The surface of Protein Ves that this nanobody covers is made of several β-strands and the loops beside them. It mixes acidic and basic side chains with methionines and with small residues that leave the backbone accessible.

Target sequence: MEYFDMRKMSVNLWRNAAGETREICTFPPAKRDFYWRASIASIAANGEFSLFPGMERIVTLLEGGEMLLESADRFNHTLKPFQPFAFAADQVVKAKLTAGQMSMDFNIMTRLDVCKAKVRIAERTFTTFGSRGGVVFVINGAWQLGDKLLTTDQGACWFDGRHTLRLLQPQGKLLFSEINWLAGHSPDQVQ

Starting nanobody: QVQLQESGGGLVQAGGSLRLSCAASGRTYGLFAIGWFRQAPGKEREFVAAIRLIGGKTYDADSVKGRFAISRDNAKNTVYLQMNSLKPEDTAVYYCAAARSNKNIHSPESYAYWGQGTQVTVSS

Co-folded model of the target and the binder:
């Protein structure tokens, strides 16, 4: 179980200076050749997402201005708050800020044919399935995870185990990304 | 949800230098820019300088170009205003401010968060 807080995370500036990235976690941990990765991006100017051949990316707008995502002949999509959008990460995707406002988004990348992520917004207490990876990010409210209290801009990631996210107040939003291994694959293969 | 704390003001002779600091805390990763404004007695707040927090582009008012330099220390989450060749006309309360958007960066109305101000007095 790894806890994170956006106020304390290291920042990686994009080469084009249009944005910056805060890495949440990778599996395997701290490896550049990962099967899946979670991060939060802050986008301050029009620019392109980096290419990751062999990967799927799911982007979820957390805060700020809506973005137009464009991939030449493939799609033209307006990214709206809390609505995950998936695309193959081997294509050039341009991000355009619709009102010059900075945007903050959650990203989960998974290696095709090895694992797959789902992203949803939780508004109630829930318990996860075992033997799955997970990432939670608190959008608002107070959420209990074991002995840990998580509030806005805090979260956790794990690679296995069963976890309960308990909403302590009547209102709250939490991003939950679950990562499942596809048939014939398992976490033990990376050791 | 952003707090800004200025420091480094004081009394200085004309031609001298000062460095102002703005320490930012709280939800700083959602900020577009941090800037400096100043207000002399009986006058409106005027723009002095600003820096974008992603990419580091800087903006200076014409009245301070070549004399003042804005910079940032990302590790300390602190923005600096280096003020050189100070003139009596630079006497003012200096305010640190933070904006969440790139629109009208020279206007005080575009800044959502403000510090308490630090006095700079330049004697002849």

Residues are numbered sequentially along each chain, not by an antibody scheme. Every structure and every change in binding described here is a computational prediction, and none has been measured.

In the starting design, the binder's CDR1 supplies Arg27, which forms salt bridges with target Glu63 and Asp153, and Tyr29, which lies against target Met6, Arg7 and Arg22 and both contacts and hydrogen-bonds to Asp153. Ile54 in CDR2 rests on target Gly19, Glu20, Ser42 and Ala44, while Asn102 in CDR3 meets target Gly100. Mutations are always in the binder, and each design is built on and compared with the best design so far.

Y29W is predicted to be tolerated, with no clear gain or loss. The tryptophan keeps the tyrosine's contacts with target Met6, Arg7 and Asp153, trades Arg22 for Met104, and gives up the hydrogen bond to Asp153. A different aromatic ring can apparently do the same job, but Tyr29 stays.

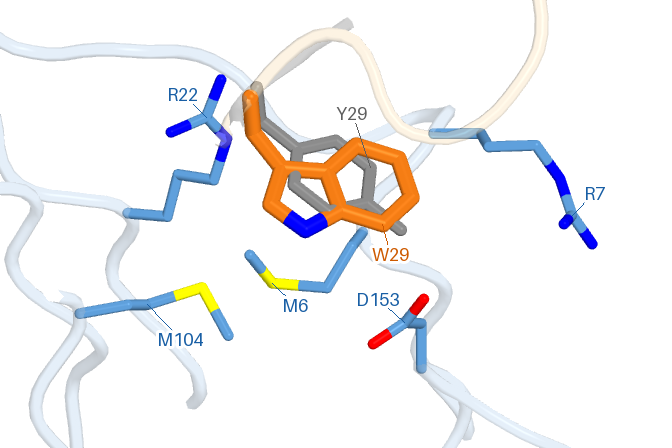
Y29W beside target Met6, Arg7, Arg22, Met104 and Asp153, with the old side chain in gray, the new one in orange and the target's residues in blue. These views use one predicted model apiece and draw its polar contacts as dashes; only those that persist from model to model count as bonds in the text.

Y29Q is expected to hurt badly, and the binder can no longer be placed reliably on the target. Glutamine can make hydrogen bonds, but it lacks the broad face that tyrosine presents to target Met6, Arg7 and Arg22. Together with the tryptophan result, this suggests that the ring matters more than the hydroxyl.

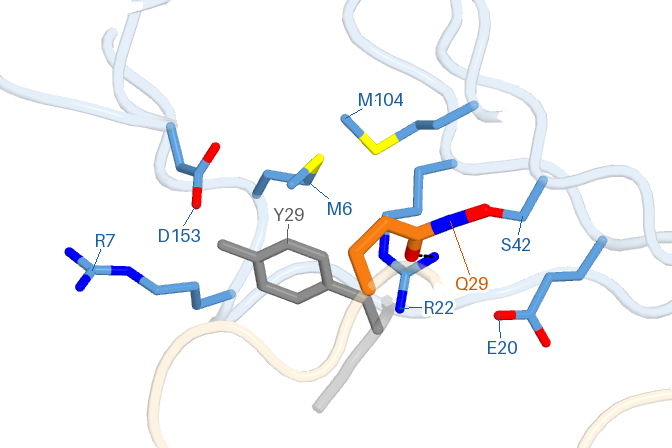
Y29Q with target Met6, Arg7, Glu20, Arg22, Ser42, Met104 and Asp153.

With R52S+L53R, the nanobody is expected to be a weaker binder. Its Arg52 only grazes target Ala44 and Ala45, and its Leu53 is at the edge of Glu20, yet the variant has no dependable bound structure. Such light contacts do not explain the loss, and neither mutation can be singled out.

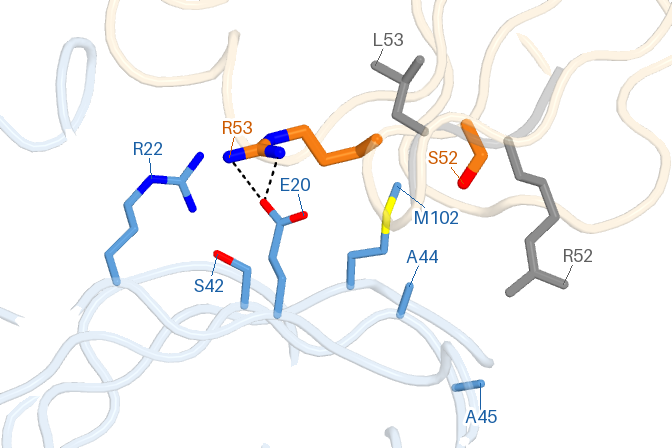
R52S+L53R with target Glu20, Arg22, Ser42, Ala44, Ala45 and Met102.

G55Y is predicted to be severely damaging. The binder's glycine just brushes target Leu13 and Ala17, and with tyrosine there the binding position becomes uncertain. There may be no room for a ring, or the CDR2 turn may need a backbone shape that glycine adopts most easily.

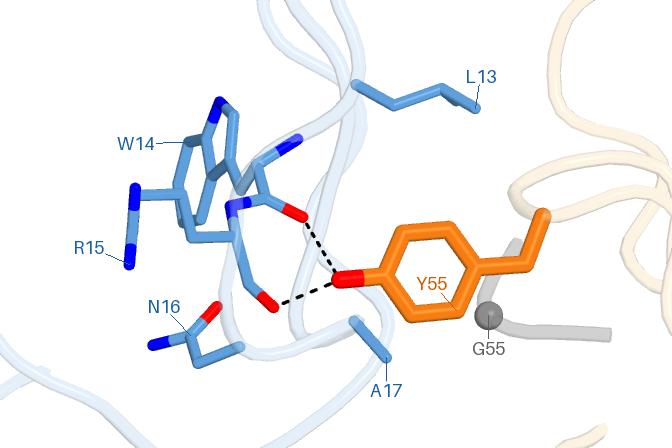
G55Y beside the target stretch from Leu13 to Ala17.

G26Y is expected to make little difference. A faint contact with target Arg7 gives way to an equally faint one with Thr152. Elsewhere, binder Tyr29 gains a backbone hydrogen bond involving target Ser42 and a contact with Met104, and binder Phe32 settles against target Met102. These additions bring no clear predicted benefit, so Gly26 is kept.

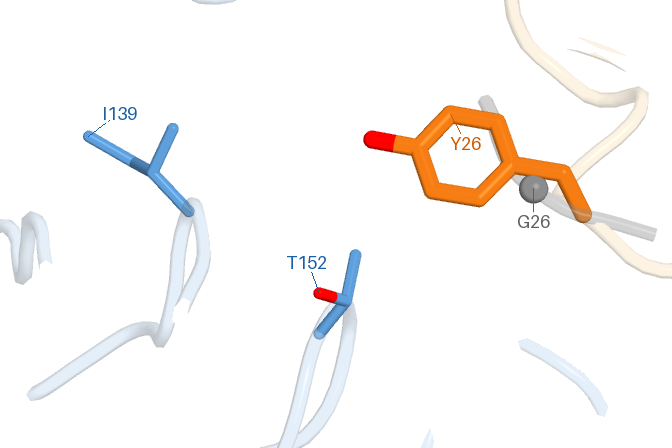
G26Y near target Ile139 and Thr152, with the old binder laid onto the new pose.

Y29R+I54H is expected to give a much weaker binder, for which no trustworthy complex emerges. The pair removes both the ring beside target Met6 and Arg7 and the aliphatic side chain over Gly19 and Ala44. Arginine would also bring positive charge close to target Arg7 and Arg22. Either mutation could be responsible.

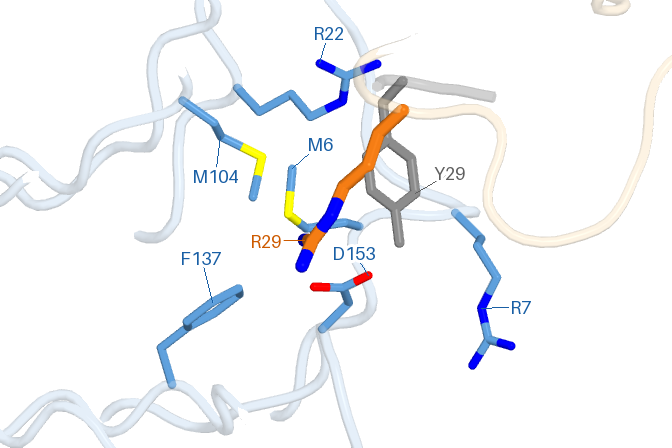
Y29R among target Met6, Arg7, Arg22, Met104, Phe137 and Asp153, with the variant laid onto the earlier design's pose.

N102F is predicted to be advantageous. Whereas the asparagine meets only target Gly100, the phenylalanine also lies against Leu97 and Gln101, and its backbone hydrogen-bonds to that of Gly100. The larger, nonpolar side chain probably covers this loop better and helps bring the two backbones together. This becomes the best design so far.

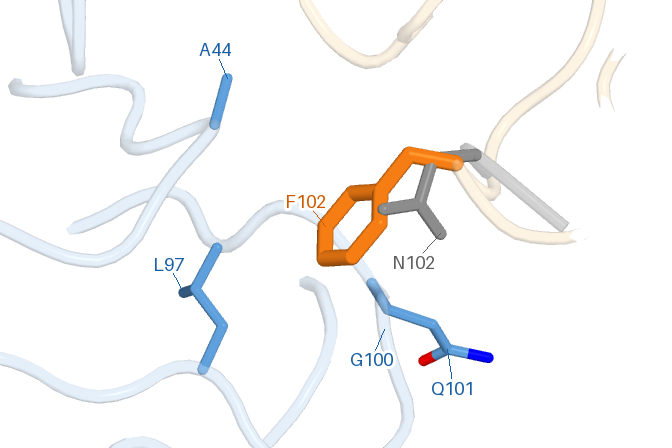
N102F with target Ala44, Leu97, Gly100 and Gln101.

Adding G30R+F32N is expected to help. Binder Gly30 hardly reaches target Met102, but Arg30 extends to Glu63 and forms a salt bridge. At binder position 32, asparagine retains phenylalanine's contact with target Met102, adds Ala44, and hydrogen-bonds to the backbones of Ala44 and Gly100. Its amide suits a site where small target residues leave the main chain exposed.

The rest of the interface adjusts too. Binder Arg100 makes a backbone-to-backbone hydrogen bond with target Met102, binder Ser101 bonds to the backbone of target Ala99, and binder Tyr29 reaches target Met104. Binder Ile54 loses target Ser42, and binder Phe102 loses target Leu97 and Gln101. The credit cannot be divided between the two mutations, and both are carried forward with N102F.

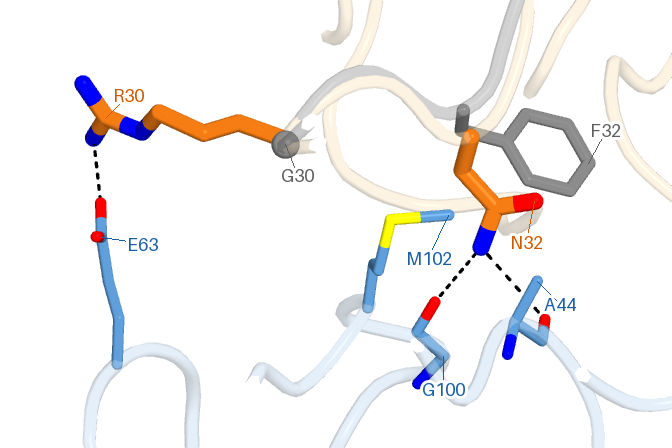
G30R+F32N with target Ala44, Glu63, Gly100 and Met102.

Y29W+L53S is predicted to be tolerated, leaving the best design so far unchanged. Tryptophan covers the same target residues as tyrosine, now Met6, Arg7, Met104 and Asp153, again without the hydrogen bond. Neither leucine nor serine at binder position 53 keeps a consistent contact with the target.

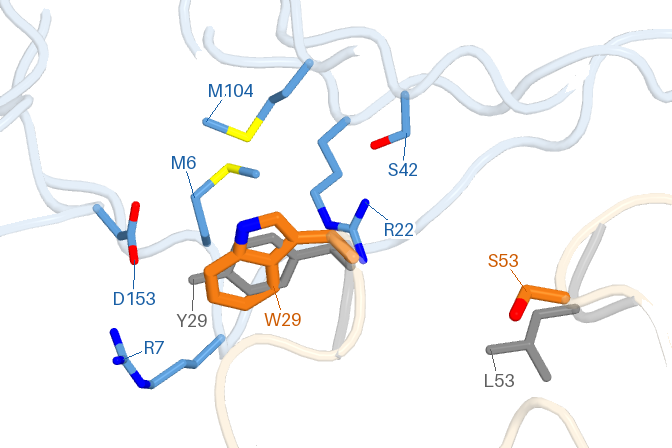
Y29W+L53S with target Met6, Arg7, Arg22, Ser42, Met104 and Asp153.

I54K+K103M is expected to hurt greatly, and leaves the binder's placement unresolved. Before the change, binder Ile54 sits on target Gly19, Glu20, Ala44 and Met102, and binder Lys103 lies along Ala99 and Gly100. A charged lysine may fit poorly in the isoleucine's largely nonpolar site despite the nearby glutamate, though K103M could also contribute.

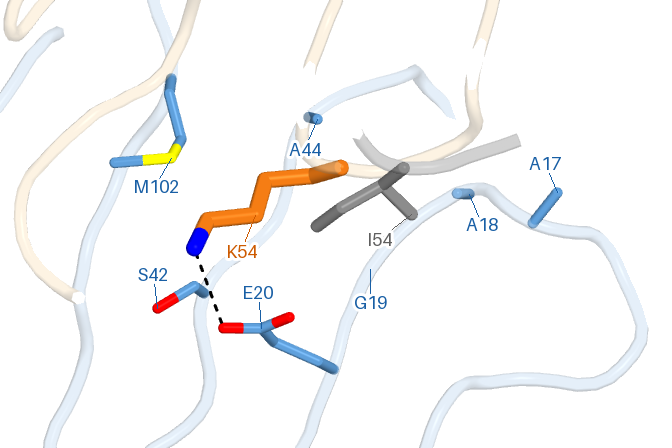
I54K with target Ala17, Ala18, Gly19, Glu20, Ser42, Ala44 and Met102.

For L53V, the prediction is essentially no change in binding. Valine, like leucine, makes no lasting contact with the target, so shortening the side chain presumably costs little. The mutation is not kept.

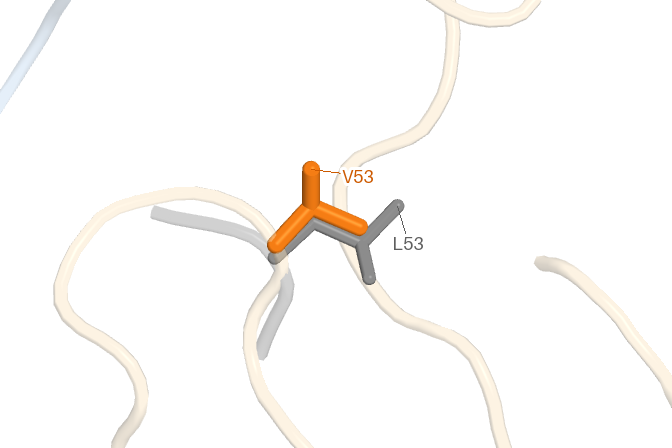
L53V, with no target residue close enough to be drawn.

R100A is also predicted to be tolerated. The binder's hydrogen bond from this position to target Met102 joins backbone to backbone, so alanine preserves it, and binder Arg30 gains a contact with target Met104. The Arg100 side chain seems dispensable in this design, but with no clear gain from removing it, it stays.

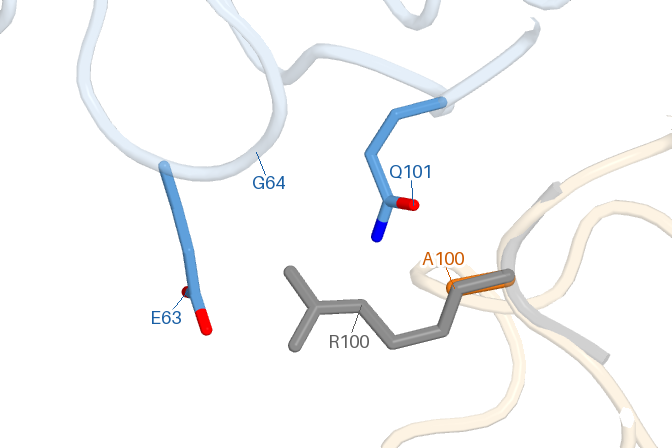
R100A near target Glu63, Gly64 and Gln101.

Y29G+G55A is predicted to be highly damaging, with no credible bound arrangement. Glycine at binder position 29 strips away the ring that covers target Met6, Arg7, Met104 and Asp153, while alanine adds a methyl group where binder Gly55 skims Ala17. Losing the ring could be enough, judging by Y29Q, so this says little about alanine alone.

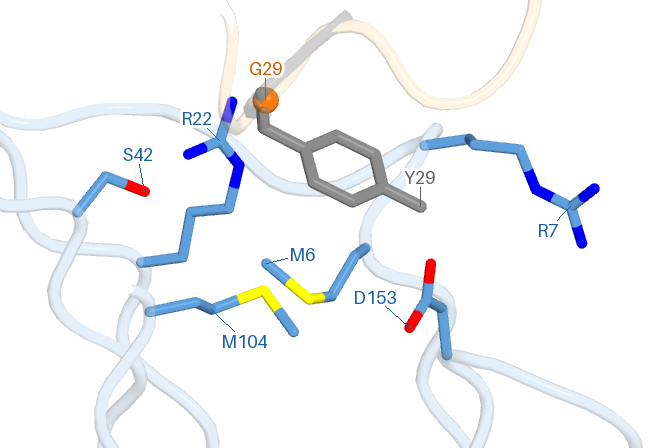
Y29G with target Met6, Arg7, Arg22, Ser42, Met104 and Asp153, the variant laid onto the earlier design's pose.

I54E is expected to make a far weaker binder, and the model cannot settle on a complex. Glutamate would put a negative charge beside target Glu20 and against the nonpolar Ala44 and Met102. This single mutation shows that position 54 is sensitive in its own right. Since the histidine and lysine designs also fare badly, a need for nonpolar contact is a plausible common explanation.

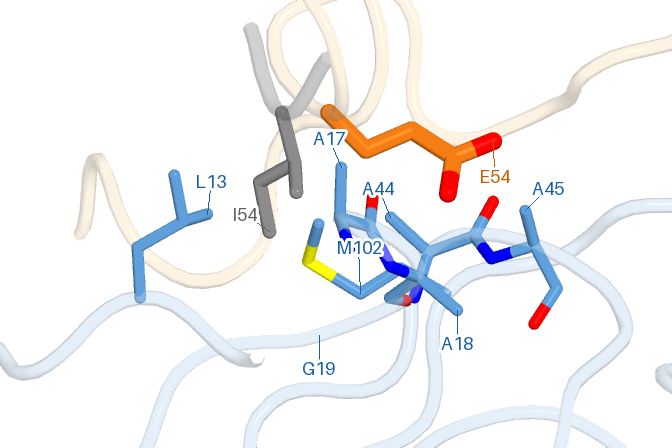
I54E with target Leu13, Ala17, Ala18, Gly19, Ala44, Ala45 and Met102, the variant laid onto the earlier design's pose.

N32F+F102N, which restores the starting residues at both positions, is expected to hurt. Binder Phe32 touches target Ala44 but has neither the asparagine's hydrogen bonds nor its contact with Met102. Binder Asn102 still meets target Gly100, but without the backbone bond or the contact that phenylalanine now makes with Ala45.

Although binder Ile54 regains target Ser42, binder Tyr29 loses Met104, and the hydrogen bonds from binder Arg52 and Arg100 to the backbones of target Ala44 and Met102 disappear. Arg30 is still present, so it does not appear able to sustain the improved interface alone.

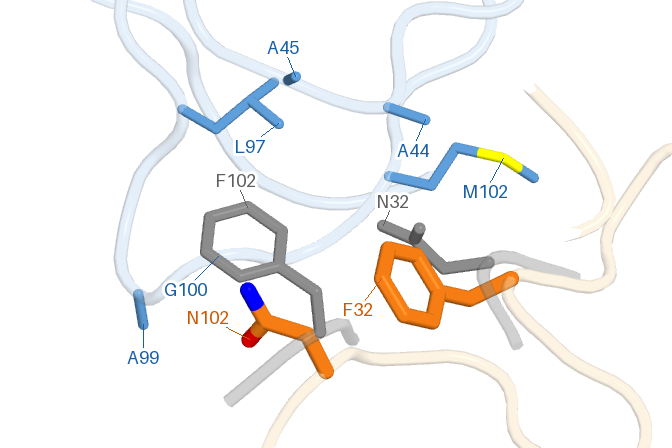
N32F+F102N with target Ala44, Ala45, Leu97, Ala99, Gly100 and Met102.

R30T+N32R is predicted to do heavy damage, and the binding mode becomes unclear. Threonine cannot replace the salt bridge from binder Arg30 to target Glu63, and arginine may be too long for the site where binder Asn32 bonds to the backbones of Ala44 and Gly100. The two effects cannot be separated.

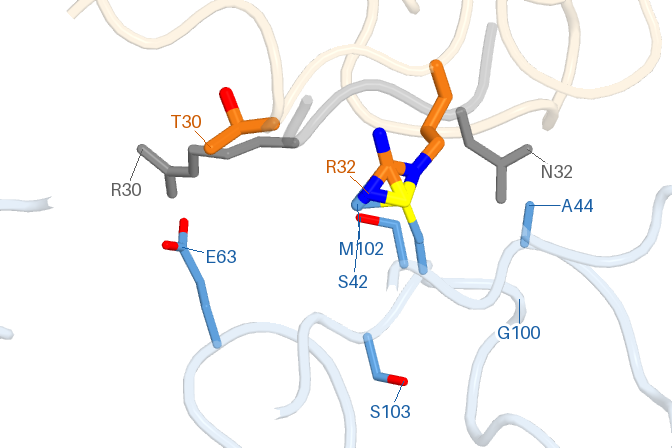
R30T+N32R with target Ser42, Ala44, Glu63, Gly100, Met102 and Ser103.

With F102L, the design is expected to be a weaker binder. Phenylalanine rests against target Ala45 and Gly100, whereas leucine only skirts Ala44 and Gly100 and loses the backbone bond to Gly100. Binder Tyr29 also lets go of target Met104, binder Lys103 of Gly100, and binder Arg52 of its hydrogen bond to Ala44. Being nonpolar seems insufficient here, and the ring's size or flat shape probably matters.

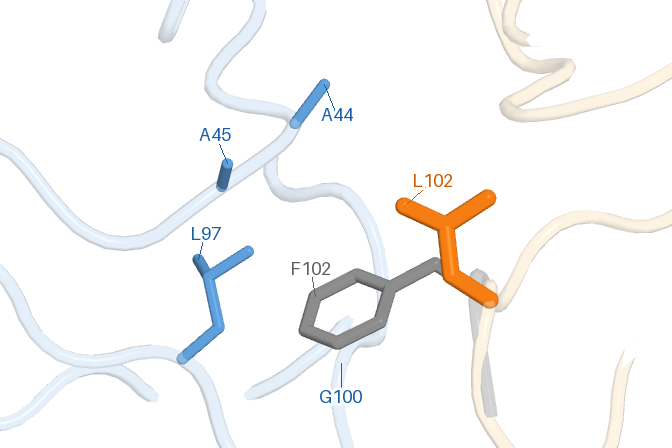
F102L with target Ala44, Ala45, Leu97 and Gly100.

I34E+L53S is expected to give a much stronger binder, and both mutations are kept. Neither position has a persistent target contact before or after. Elsewhere, binder Arg30 gains a hydrogen bond to the backbone of target Met102 and a contact with Met104. Binder Ser101 loses its bond to target Ala99, and binder Phe102 and Lys103 no longer press against Gly100, though Phe102 keeps its backbone bond.

These shifts do not readily explain so large a gain, which may come indirectly from how the loops are held. L53S brought no benefit alongside Y29W, which hints at I34E, but that mutation is never tested alone.

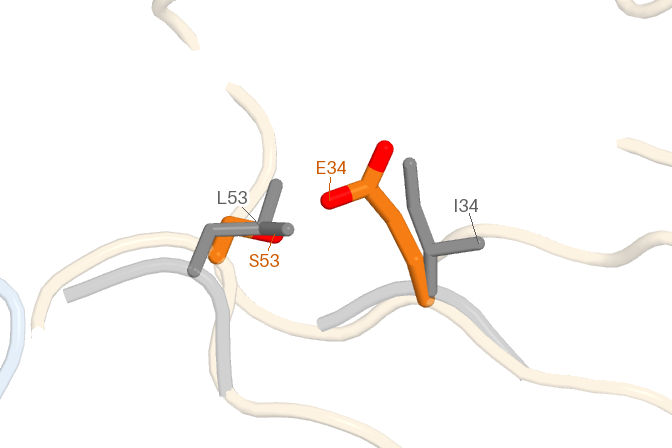
I34E+L53S, with no target residue close enough to be drawn.

The best design overall carries G30R+F32N+I34E+L53S+N102F. It is expected to be a much stronger binder than the starting nanobody, and its interface is modelled with confidence.

Final nanobody: QVQLQESGGGLVQAGGSLRLSCAASGRTYRLNAEGWFRQAPGKEREFVAAIRSIGGKTYDADSVKGRFAISRDNAKNTVYLQMNSLKPEDTAVYYCAAARSFKNIHSPESYAYWGQGTQVTVSS

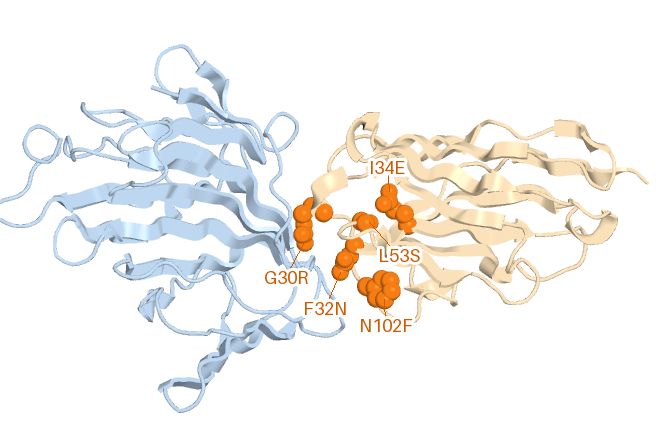
The whole final complex, with the target in pale blue, the binder in pale orange and the side chains that differ from the start as orange spheres.

Against this target, the predictions favor an aromatic ring at binder position 29, tyrosine or tryptophan, lying over target Met6, Arg7 and Asp153. They favor isoleucine at binder position 54, over target Gly19, Glu20, Ala44 and Met102, and phenylalanine over leucine or asparagine at binder position 102, which pairs with the backbone of target Gly100.

Around these residues, the favored interface offers positive charge to the target's acids and hydrogen bonds to its exposed backbone. Binder Arg27, Arg30 and Arg100 all form salt bridges with target Glu63 in the final model, although Arg27 is never varied and Arg100 could earlier give way to alanine. Binder Asn32, introduced with Arg30, supplies a compact amide for the backbones of target Ala44 and Gly100. Binder Glu34 and Ser53 are favored as a pair, for reasons the contacts leave open.

The predictions argue against removing the ring at binder position 29, putting charge at 54, adding bulk at 55, or replacing Arg30 and Asn32 together. Tyrosine at 26 and valine at 53 are accepted, but neither is expected to strengthen binding.